Reworking a nanobody against a RelE/ParE family toxin, change by change

The target is a type II toxin-antitoxin system RelE/ParE family toxin from a Microbacteriaceae bacterium, and the binder is a nanobody, with both chains numbered sequentially from their first residue.

Target sequence: MLDSPEWTLEWSLKADRQIRKLDKSVVQRVLRKLEWLKQNPNPRELLTELKDNWAGCYRLRIQEYRVILEILEGTHTLLVLEVGHRKDIYSDQ

Starting nanobody: QVQLVETGGGLVQAGGSLRLSCVASGGTDNIDTQGWFRQAPGKERDFVAGIIFSSGRTYYQDSVKGRFTISRDNAKNTVYLQMNSLKPEDTAVYYCKAIYTDDDGGGRLSPVWGRGTLVTVSS

Predicted starting complex, target first:
Amino acid sequence: MLDSPEWTLEWSLKADRQIRKLDKSVVQRVLRKLEWLKQNPNPRELLTELKDNWAGCYRLRIQEYRVILEILEGTHTLLVLEVGHRKDIYSDQ
Amino acid sequence: QVQLVETGGGLVQAGGSLRLSCVASGGTDNIDTQGWFRQAPGKERDFVAGIIFSSGRTYYQDSVKGRFTISRDNAKNTVYLQMNSLKPEDTAVYYCKAIYTDDDGGGRLSPVWGRGTLVTVSS
């Protein structure tokens, strides 16, 4: 029998400041999607793994918005590093 | 901007200890997280340990819990990895990683890696 503990969310200072700037409706959509993610025993399977310099980081899509996370193995913790509109999240400059 | 330099790698017998250091420079006030990854020959780079700068919380891969300790000295802009009870399977190149906010890059989140330091654990 497998025990499937719920994942814990933690927020970086940057992500906390970013979510406070979003419209209320966007915040609710983001939080609902994050709650859905926490309830899954294998959240890595629901995320897009980022490559190259972003190894260890993952992306969650919510319409035109994105959340960048780290998965901290061994602690069942998802660290939210960044949240915002897709145009603002990746630097290609 | 942020640059990371690892030191402390080397050859050690099983059961021994090593302490890795990662010195950060350039824009270090904006670091959100710092941690260690390792890559054994023929394998993907795996998470080892991390620390969140805002809270001081630490996180470990299960296989190193109780043997490895990550810590931070803010005055020296240095993150350490104390590795005790080393095993041959801990042999890898160990990389320091930071995630920081790049103010010169428009406030965007940016990862940075050190060049790595080799740890070899002999039986």
């Amino acid at each position: 029998m497998l025990d499937s503990p719920e994942w814990t969310l933690e927020w970086s200072l940057k992500a906390d400041r970013q979510i406070r700037k979003l419209d209320k409706s966007v915040v609710q959509r983001v939080l609902r999607k994050l709650e859905w993610l926490k309830q899954n025993p294998n959240p890595r399977e629901l995320l897009t793994e980022l490559k190259d310099n972003w190894a260890g980081c993952y992306r969650l899509r919510i319409q035109e918005y994105r959340v960048i996370l780290e998965i901290l193995e061994g602690t069942h913790t998802l660290l939210v590093l960044e949240v915002g509109h897709r145009k603002d999240i990746y630097s290609d400059q | 901007q942020v640059q990371l330099v690892e030191t402390g790698g080397g050859l050690v017998q099983a059961g021994g200890s090593l302490r890795l250091s990662c010195v950060a420079s350039g824009g270090t006030d904006n670091i959100d997280t710092q941690g260690w990854f390792r890559q054994a020959p023929g394998k993907e780079r795996d998470f080892v340990a991390g620390i969140i700068f805002s809270s001081g919380r630490t996180y470990y891969q299960d296989s190193v819990k109780g043997r490895f300790t990550i810590s931070r000295d803010n005055a020296k802009n240095t993150v350490y990895l104390q590795m005790n009870s080393l095993k041959p399977e801990d042999t890898a190149v160990y990389y320091c990683k930071a995630i920081y906010t790049d103010d010169d890059g428009g406030g965007r989140l940016s990862p940075v890696w050190g060049r790595g330091t080799l740890v070899t654990v002999s039986s």

Every structure and every effect on binding described here was computed; none was measured.

Round one made a single change in CDR1, T33→V, and the modelled interaction got weaker. In the starting design T33 lay against the target's L79. Valine is about the same size but lacks the hydroxyl, and the variant gave no pose that could be trusted. A greasy side chain should suit a leucine, so the known contact doesn't explain the loss. T33 stayed.

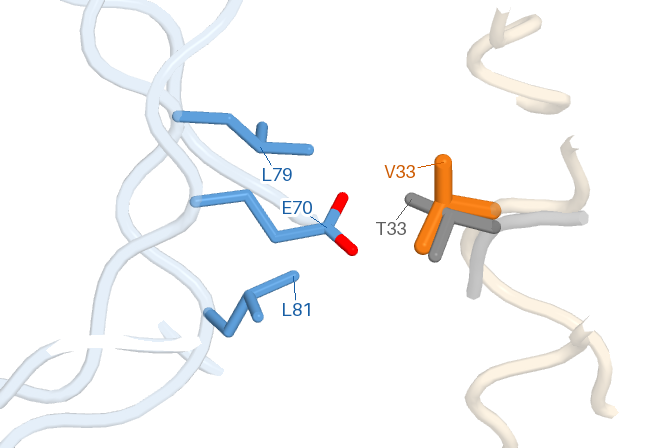
T33→V in close-up, with the old side chain gray, the new one orange and the target's E70, L79 and L81 blue. In every panel, a dashed line is a polar contact in that particular model; the text follows the consensus of the predictions, so the two can differ.

Round two combined T33→L in CDR1 with I99→V and R108→Q in CDR3. It brought a large predicted loss, so the starting design remained the current lead. There, the binder's I99 touched the target's L81 and R108 touched S91. The new pose was too uncertain to read. Valine is smaller than isoleucine and glutamine has no charge, so weaker contacts at either place may have contributed, but the three changes can't be separated.

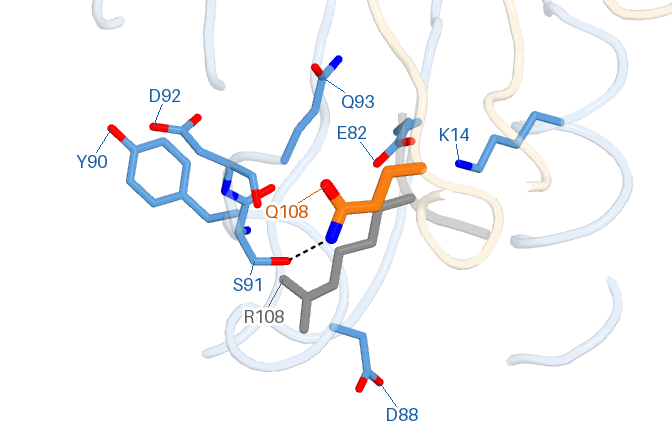
R108→Q in close-up, with target residues including K14, E82, D88, Y90 and S91.

Round three paired T33→Y with Y59→S in CDR2, and the result ranked far lower than the current lead. Y59 had been busy: it hydrogen-bonded to the target's E10 and lay against L72, T75 and T77. Serine is small and polar, so it probably couldn't cover that patch. The larger tyrosine at 33 may also have hurt, and with no dependable pose the blame can't be divided.

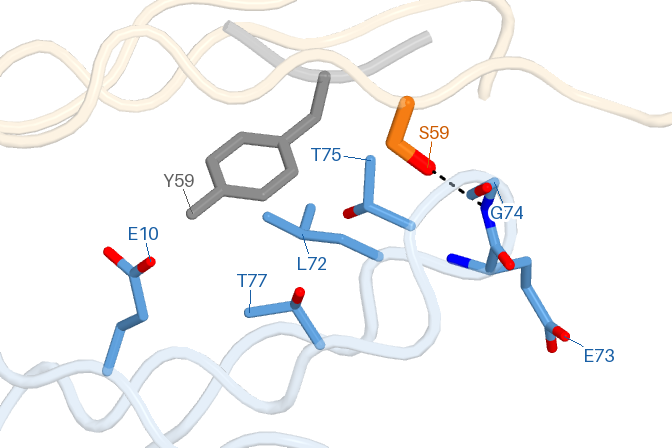
Y59→S in close-up, with target residues including E10, L72, T75 and T77.

Round four brought Y59→M, G107→Y and R108→W, the last two in CDR3. Together they were predicted to be strongly damaging, and none was kept. G107 has no side chain, and its backbone hydrogen-bonded to the target's K14. A bulky tyrosine there may have disturbed that close approach. That is only an inference, since the model was not confident about where this variant sits.

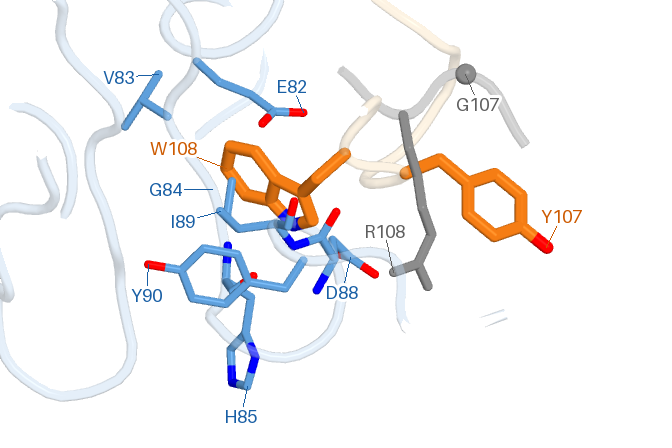
R108→W and G107→Y, with the variant laid onto the earlier design's pose and target residues including E82, D88, I89 and Y90.

Round five tried T33→I, G107→A and P111→K, and the modelled interaction became much weaker. P111, in CDR3, had rested against the target's N53 and W54. Lysine swaps a compact, nonpolar residue for a long, charged one, which probably suits the face of a tryptophan less well here. Again the prediction offered no reliable pose, and the three changes stand or fall together. The starting design was still the current lead.

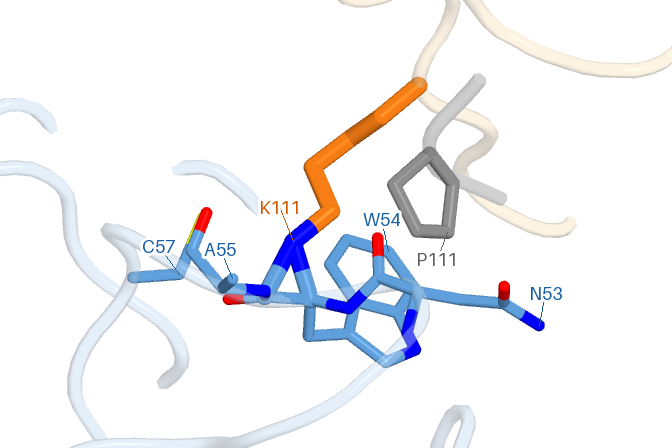
P111→K in close-up, with the target's N53, W54, A55 and C57.

Round six changed D32→E in CDR1 and I99→F and G105→R in CDR3. This was a predicted gain, and all three changes were carried forward. D32 had only grazed S12 and K14, whereas E32 sat firmly against K14. F99 kept L81 and added W54 and C57. R105 came just within reach of Y90, while T101 lost its contact with K14. The likeliest reason is the larger aromatic ring at 99 filling more of a nonpolar pocket, though no variant isolates it.

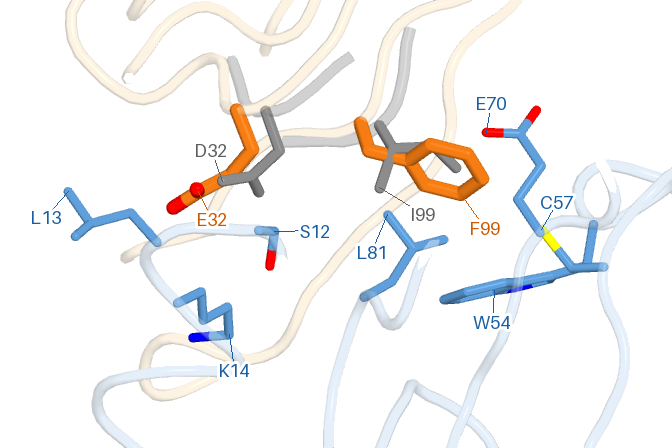
I99→F and D32→E in close-up, with target residues including K14, W54, C57 and L81.

Round seven, built on that new lead, combined E32→D, F99→V and P111→S. It ranked far lower, and the lead stood. The first change undid part of the previous round, the second shrank the side chain facing W54, C57 and L81, and the third replaced the proline beside N53 and W54. Less nonpolar surface around W54 is a plausible cause, but the pose was not dependable enough to check.

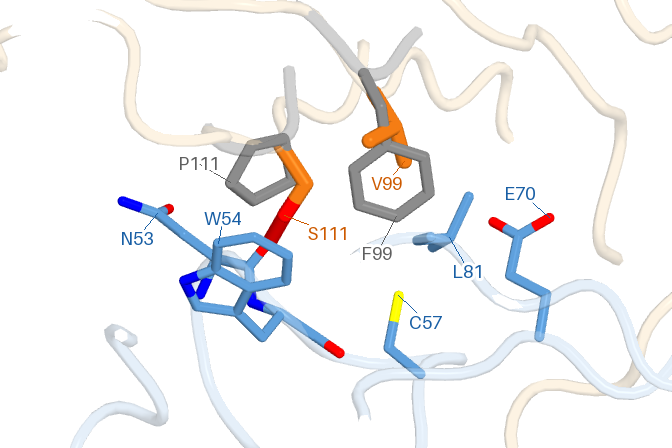
F99→V and P111→S in close-up, with target residues including N53, W54, C57 and L81.

Round eight made one change in CDR3, T101→I, and it was predicted to be advantageous, so I101 joined the current lead. T101 had only skimmed the target's K14; I101 lay properly against it. Isoleucine is larger and greasier, which probably helps it cover the carbon chain of that lysine. Nearby, the binder's R108 gave up a hydrogen bond to the backbone of K87 and formed a salt bridge with E82, while L109 let go of W54.

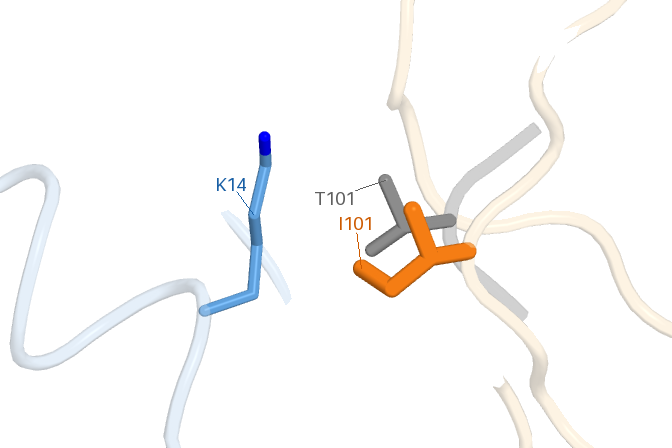
T101→I in close-up, with the target's K14.

Round nine changed R108→P alone, and the predicted loss was large. In the current lead, R108 paired its positive charge with the negative E82 and also touched I89. Proline has no charge and can't form that salt bridge, which is probably much of the problem. It also stiffens the backbone, but no trustworthy pose shows whether the loop moved. R108 stayed.

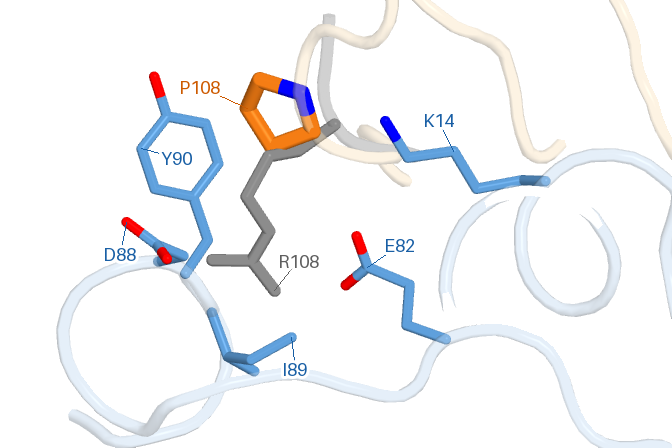
R108→P in close-up, with target residues including E82, D88, I89 and Y90.

Round ten paired E32→T with G107→L, and the pair was predicted to be very damaging. The side chain of E32 had been hydrogen-bonding to the backbone of the target's K14 and lying against that residue, while the backbone of G107 also bonded to K14. Threonine is shorter and uncharged, so it probably gives K14 less to hold. Leucine adds bulk at the glycine. Either could be at fault, and the lead was unchanged.

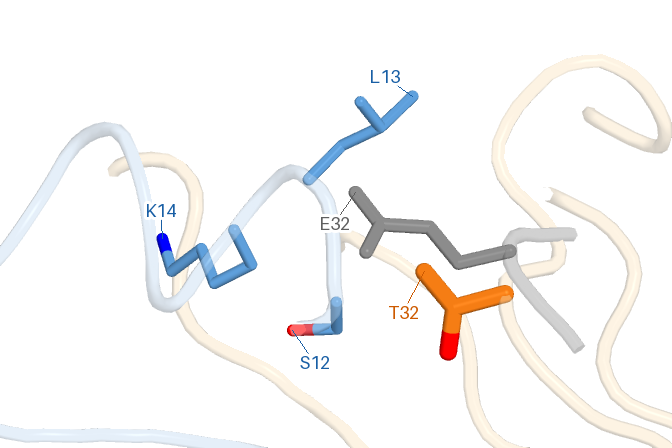
E32→T in close-up, with the target's S12, L13 and K14.

Round eleven joined Y59→V with F99→M, and the design ranked far lower than the current lead. This time the pose could be read. V59 kept only L72, losing E10 and T77. M99 held W54 and C57 but lost L81. R108 also lost its contacts with E82 and I89, including the salt bridge. New bonds from E32 to S12 and from S55 to E10 did not make up for this. The missing charge pair is a reasonable suspect, but neither change can be singled out.

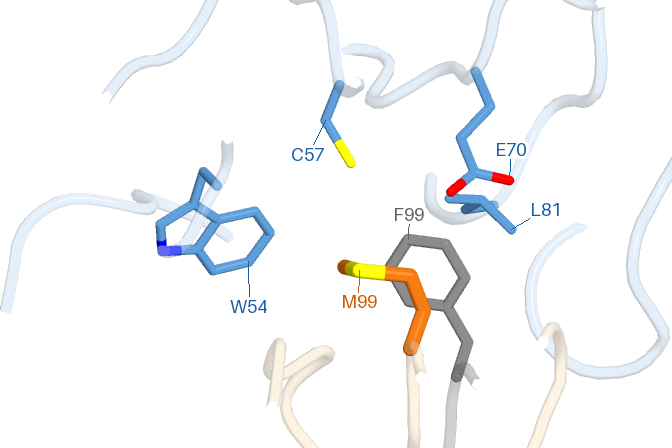
F99→M in close-up, with the target's W54, C57, E70 and L81.

Round twelve changed R105→S and R108→K, both in CDR3, and the modelled interaction got weaker. S105 reached nothing on the target, where R105 had brushed W54, Y90 and Q93. K108 kept a positive charge but settled against Y90 instead of E82, so the salt bridge was gone. L109 regained W54 but lost its backbone hydrogen bond to E82. The loosened hold on E82 probably mattered, and both arginines were retained.

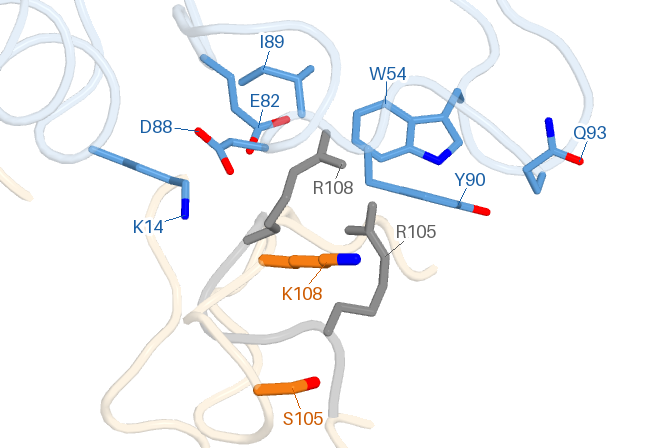
R108→K and R105→S in close-up, with target residues including W54, E82, Y90 and Q93.

Round thirteen brought R57→S in CDR2 with I101→V and P111→I in CDR3, for a large predicted loss. V101 still touched K14, and I111 still touched N53 and W54. S57, however, touched nothing, where R57 had made a salt bridge with the target's E10. R108 let go of E82 and I89 as well. Two lost charge pairs are a likely reason, though the changes came as a set. The lead held.

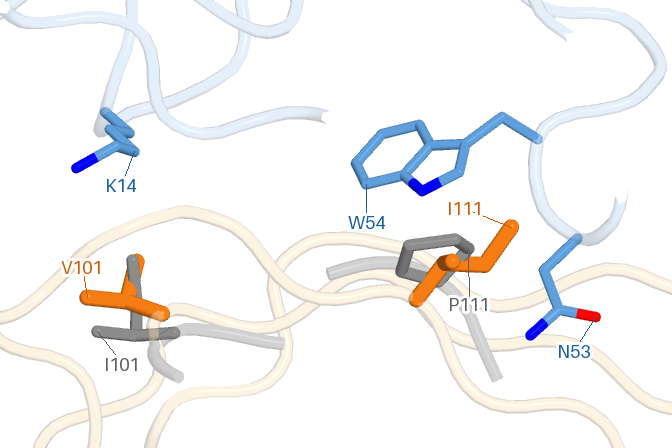
P111→I and I101→V in close-up, with the target's K14, N53 and W54.

Round fourteen changed R105→L alone, and this too was a predicted loss. R105's contacts with W54, Y90 and Q93 were light, but L105 made none, and R108 no longer lay against E82. Leucine is shorter than arginine and has no charge, so it probably can't reach as far across this edge of the target. R105 stayed.

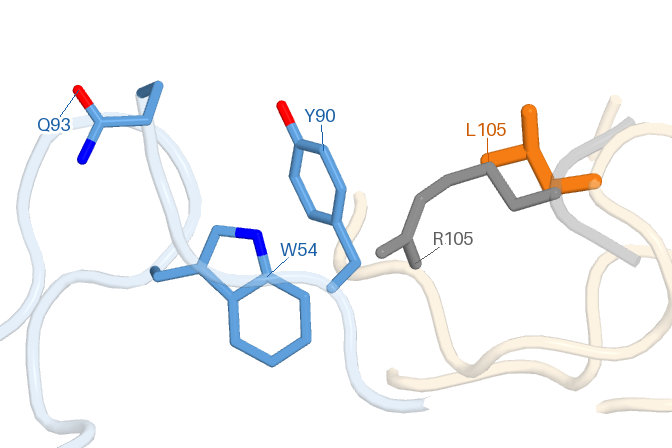
R105→L in close-up, with the target's W54, Y90 and Q93.

Round fifteen combined Y59→V in CDR2 with R108→H in CDR3. The design ranked higher, and both changes entered the current lead. V59 gave up the hydrogen bond to E10 but lay against L72, T75 and T77. H108 gave up the salt bridge, yet its side chain hydrogen-bonded to E82 and to the backbone of D88 and rested on Y90. An aromatic ring that can also hydrogen-bond probably suits that mixed corner. K97 also gained a bond to the backbone of A55. How much each change contributed is unknown.

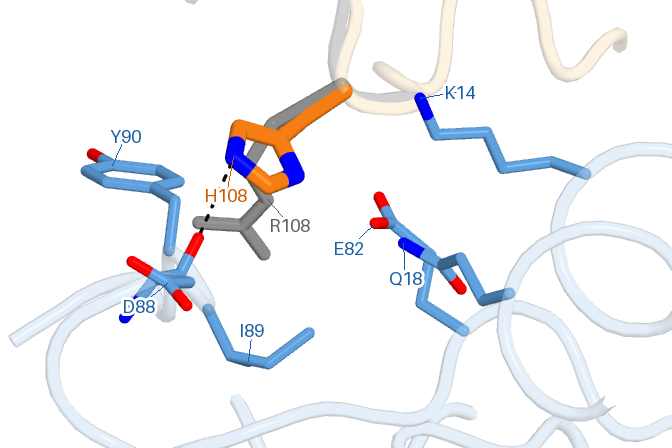
R108→H in close-up, with target residues including K14, E82, D88 and Y90.

Round sixteen put together I52→L and T58→E in CDR2 and H108→G in CDR3, and the modelled interaction got weaker. L52 kept the contacts of I52 with E10 and L79, and position 58 touched nothing before or after. G108, with no side chain, lost the bonds to E82 and D88 and the contact with Y90. That is the likeliest reason, even though R105 formed a salt bridge with E82. The lead was unchanged.

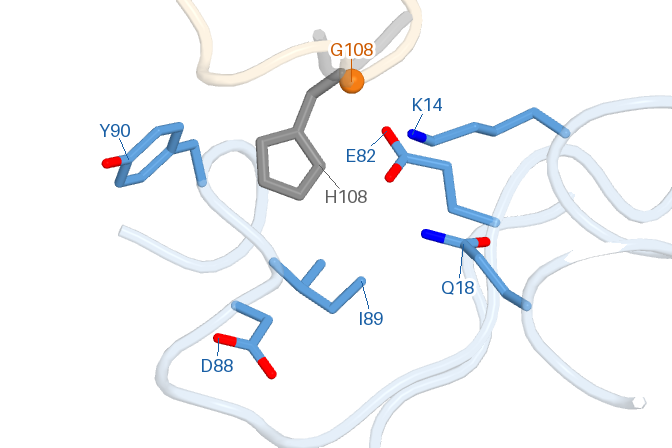
H108→G in close-up, with target residues including K14, E82, D88 and Y90.

Round seventeen paired V59→H with I101→W, and the predicted loss was large. W101 still touched K14, but H59 kept only L72, losing T75 and T77, and F47 lost T75 too. Histidine is more polar than valine, which probably suits this patch less. The tryptophan can't be cleared of blame, and neither change was kept.

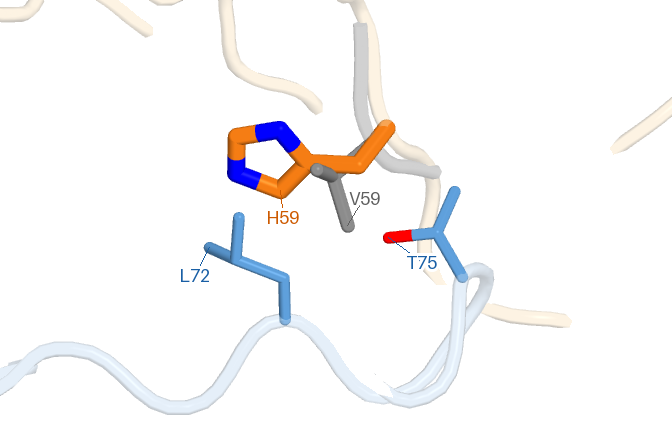
V59→H in close-up, with the old binder laid onto the new pose and the target's L72 and T75.

The overall best is therefore the design from round fifteen, predicted to rank far above the start. It carries E32, V59, F99, I101, R105 and H108.

Final nanobody: QVQLVETGGGLVQAGGSLRLSCVASGGTDNIETQGWFRQAPGKERDFVAGIIFSSGRTVYQDSVKGRFTISRDNAKNTVYLQMNSLKPEDTAVYYCKAFYIDDDRGGHLSPVWGRGTLVTVSS

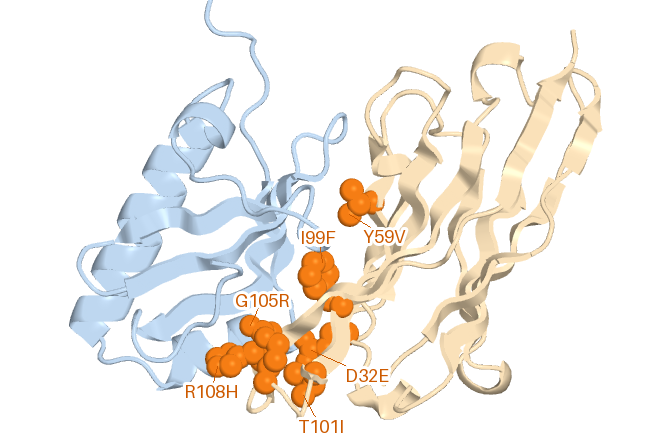
The whole final complex, with the target pale blue, the binder pale orange and the side chains that differ from the start shown as orange spheres.

So what does this target want, as far as the predictions go? At its nonpolar middle, they favor a large aromatic at 99 against W54, C57 and L81, and a compact greasy residue at 59 over L72, T75 and T77. Serine and histidine at 59 appeared only in losing combinations, and valine lost once as well, alongside M99. Around K14, they favor isoleucine at 101, glutamate at 32 and an untouched glycine at 107. At the E82, D88 and Y90 corner, position 108 needs a side chain that can hydrogen-bond: histidine did best, in company with V59, while proline alone was strongly damaging. Arginine is favored at 105, where leucine alone lost. R57 facing E10, K97 facing E70 and P111 beside W54 are best left in place, although R57 and P111 were tested only in groups and K97 never was. T33 is also worth keeping, for reasons the contacts don't reveal.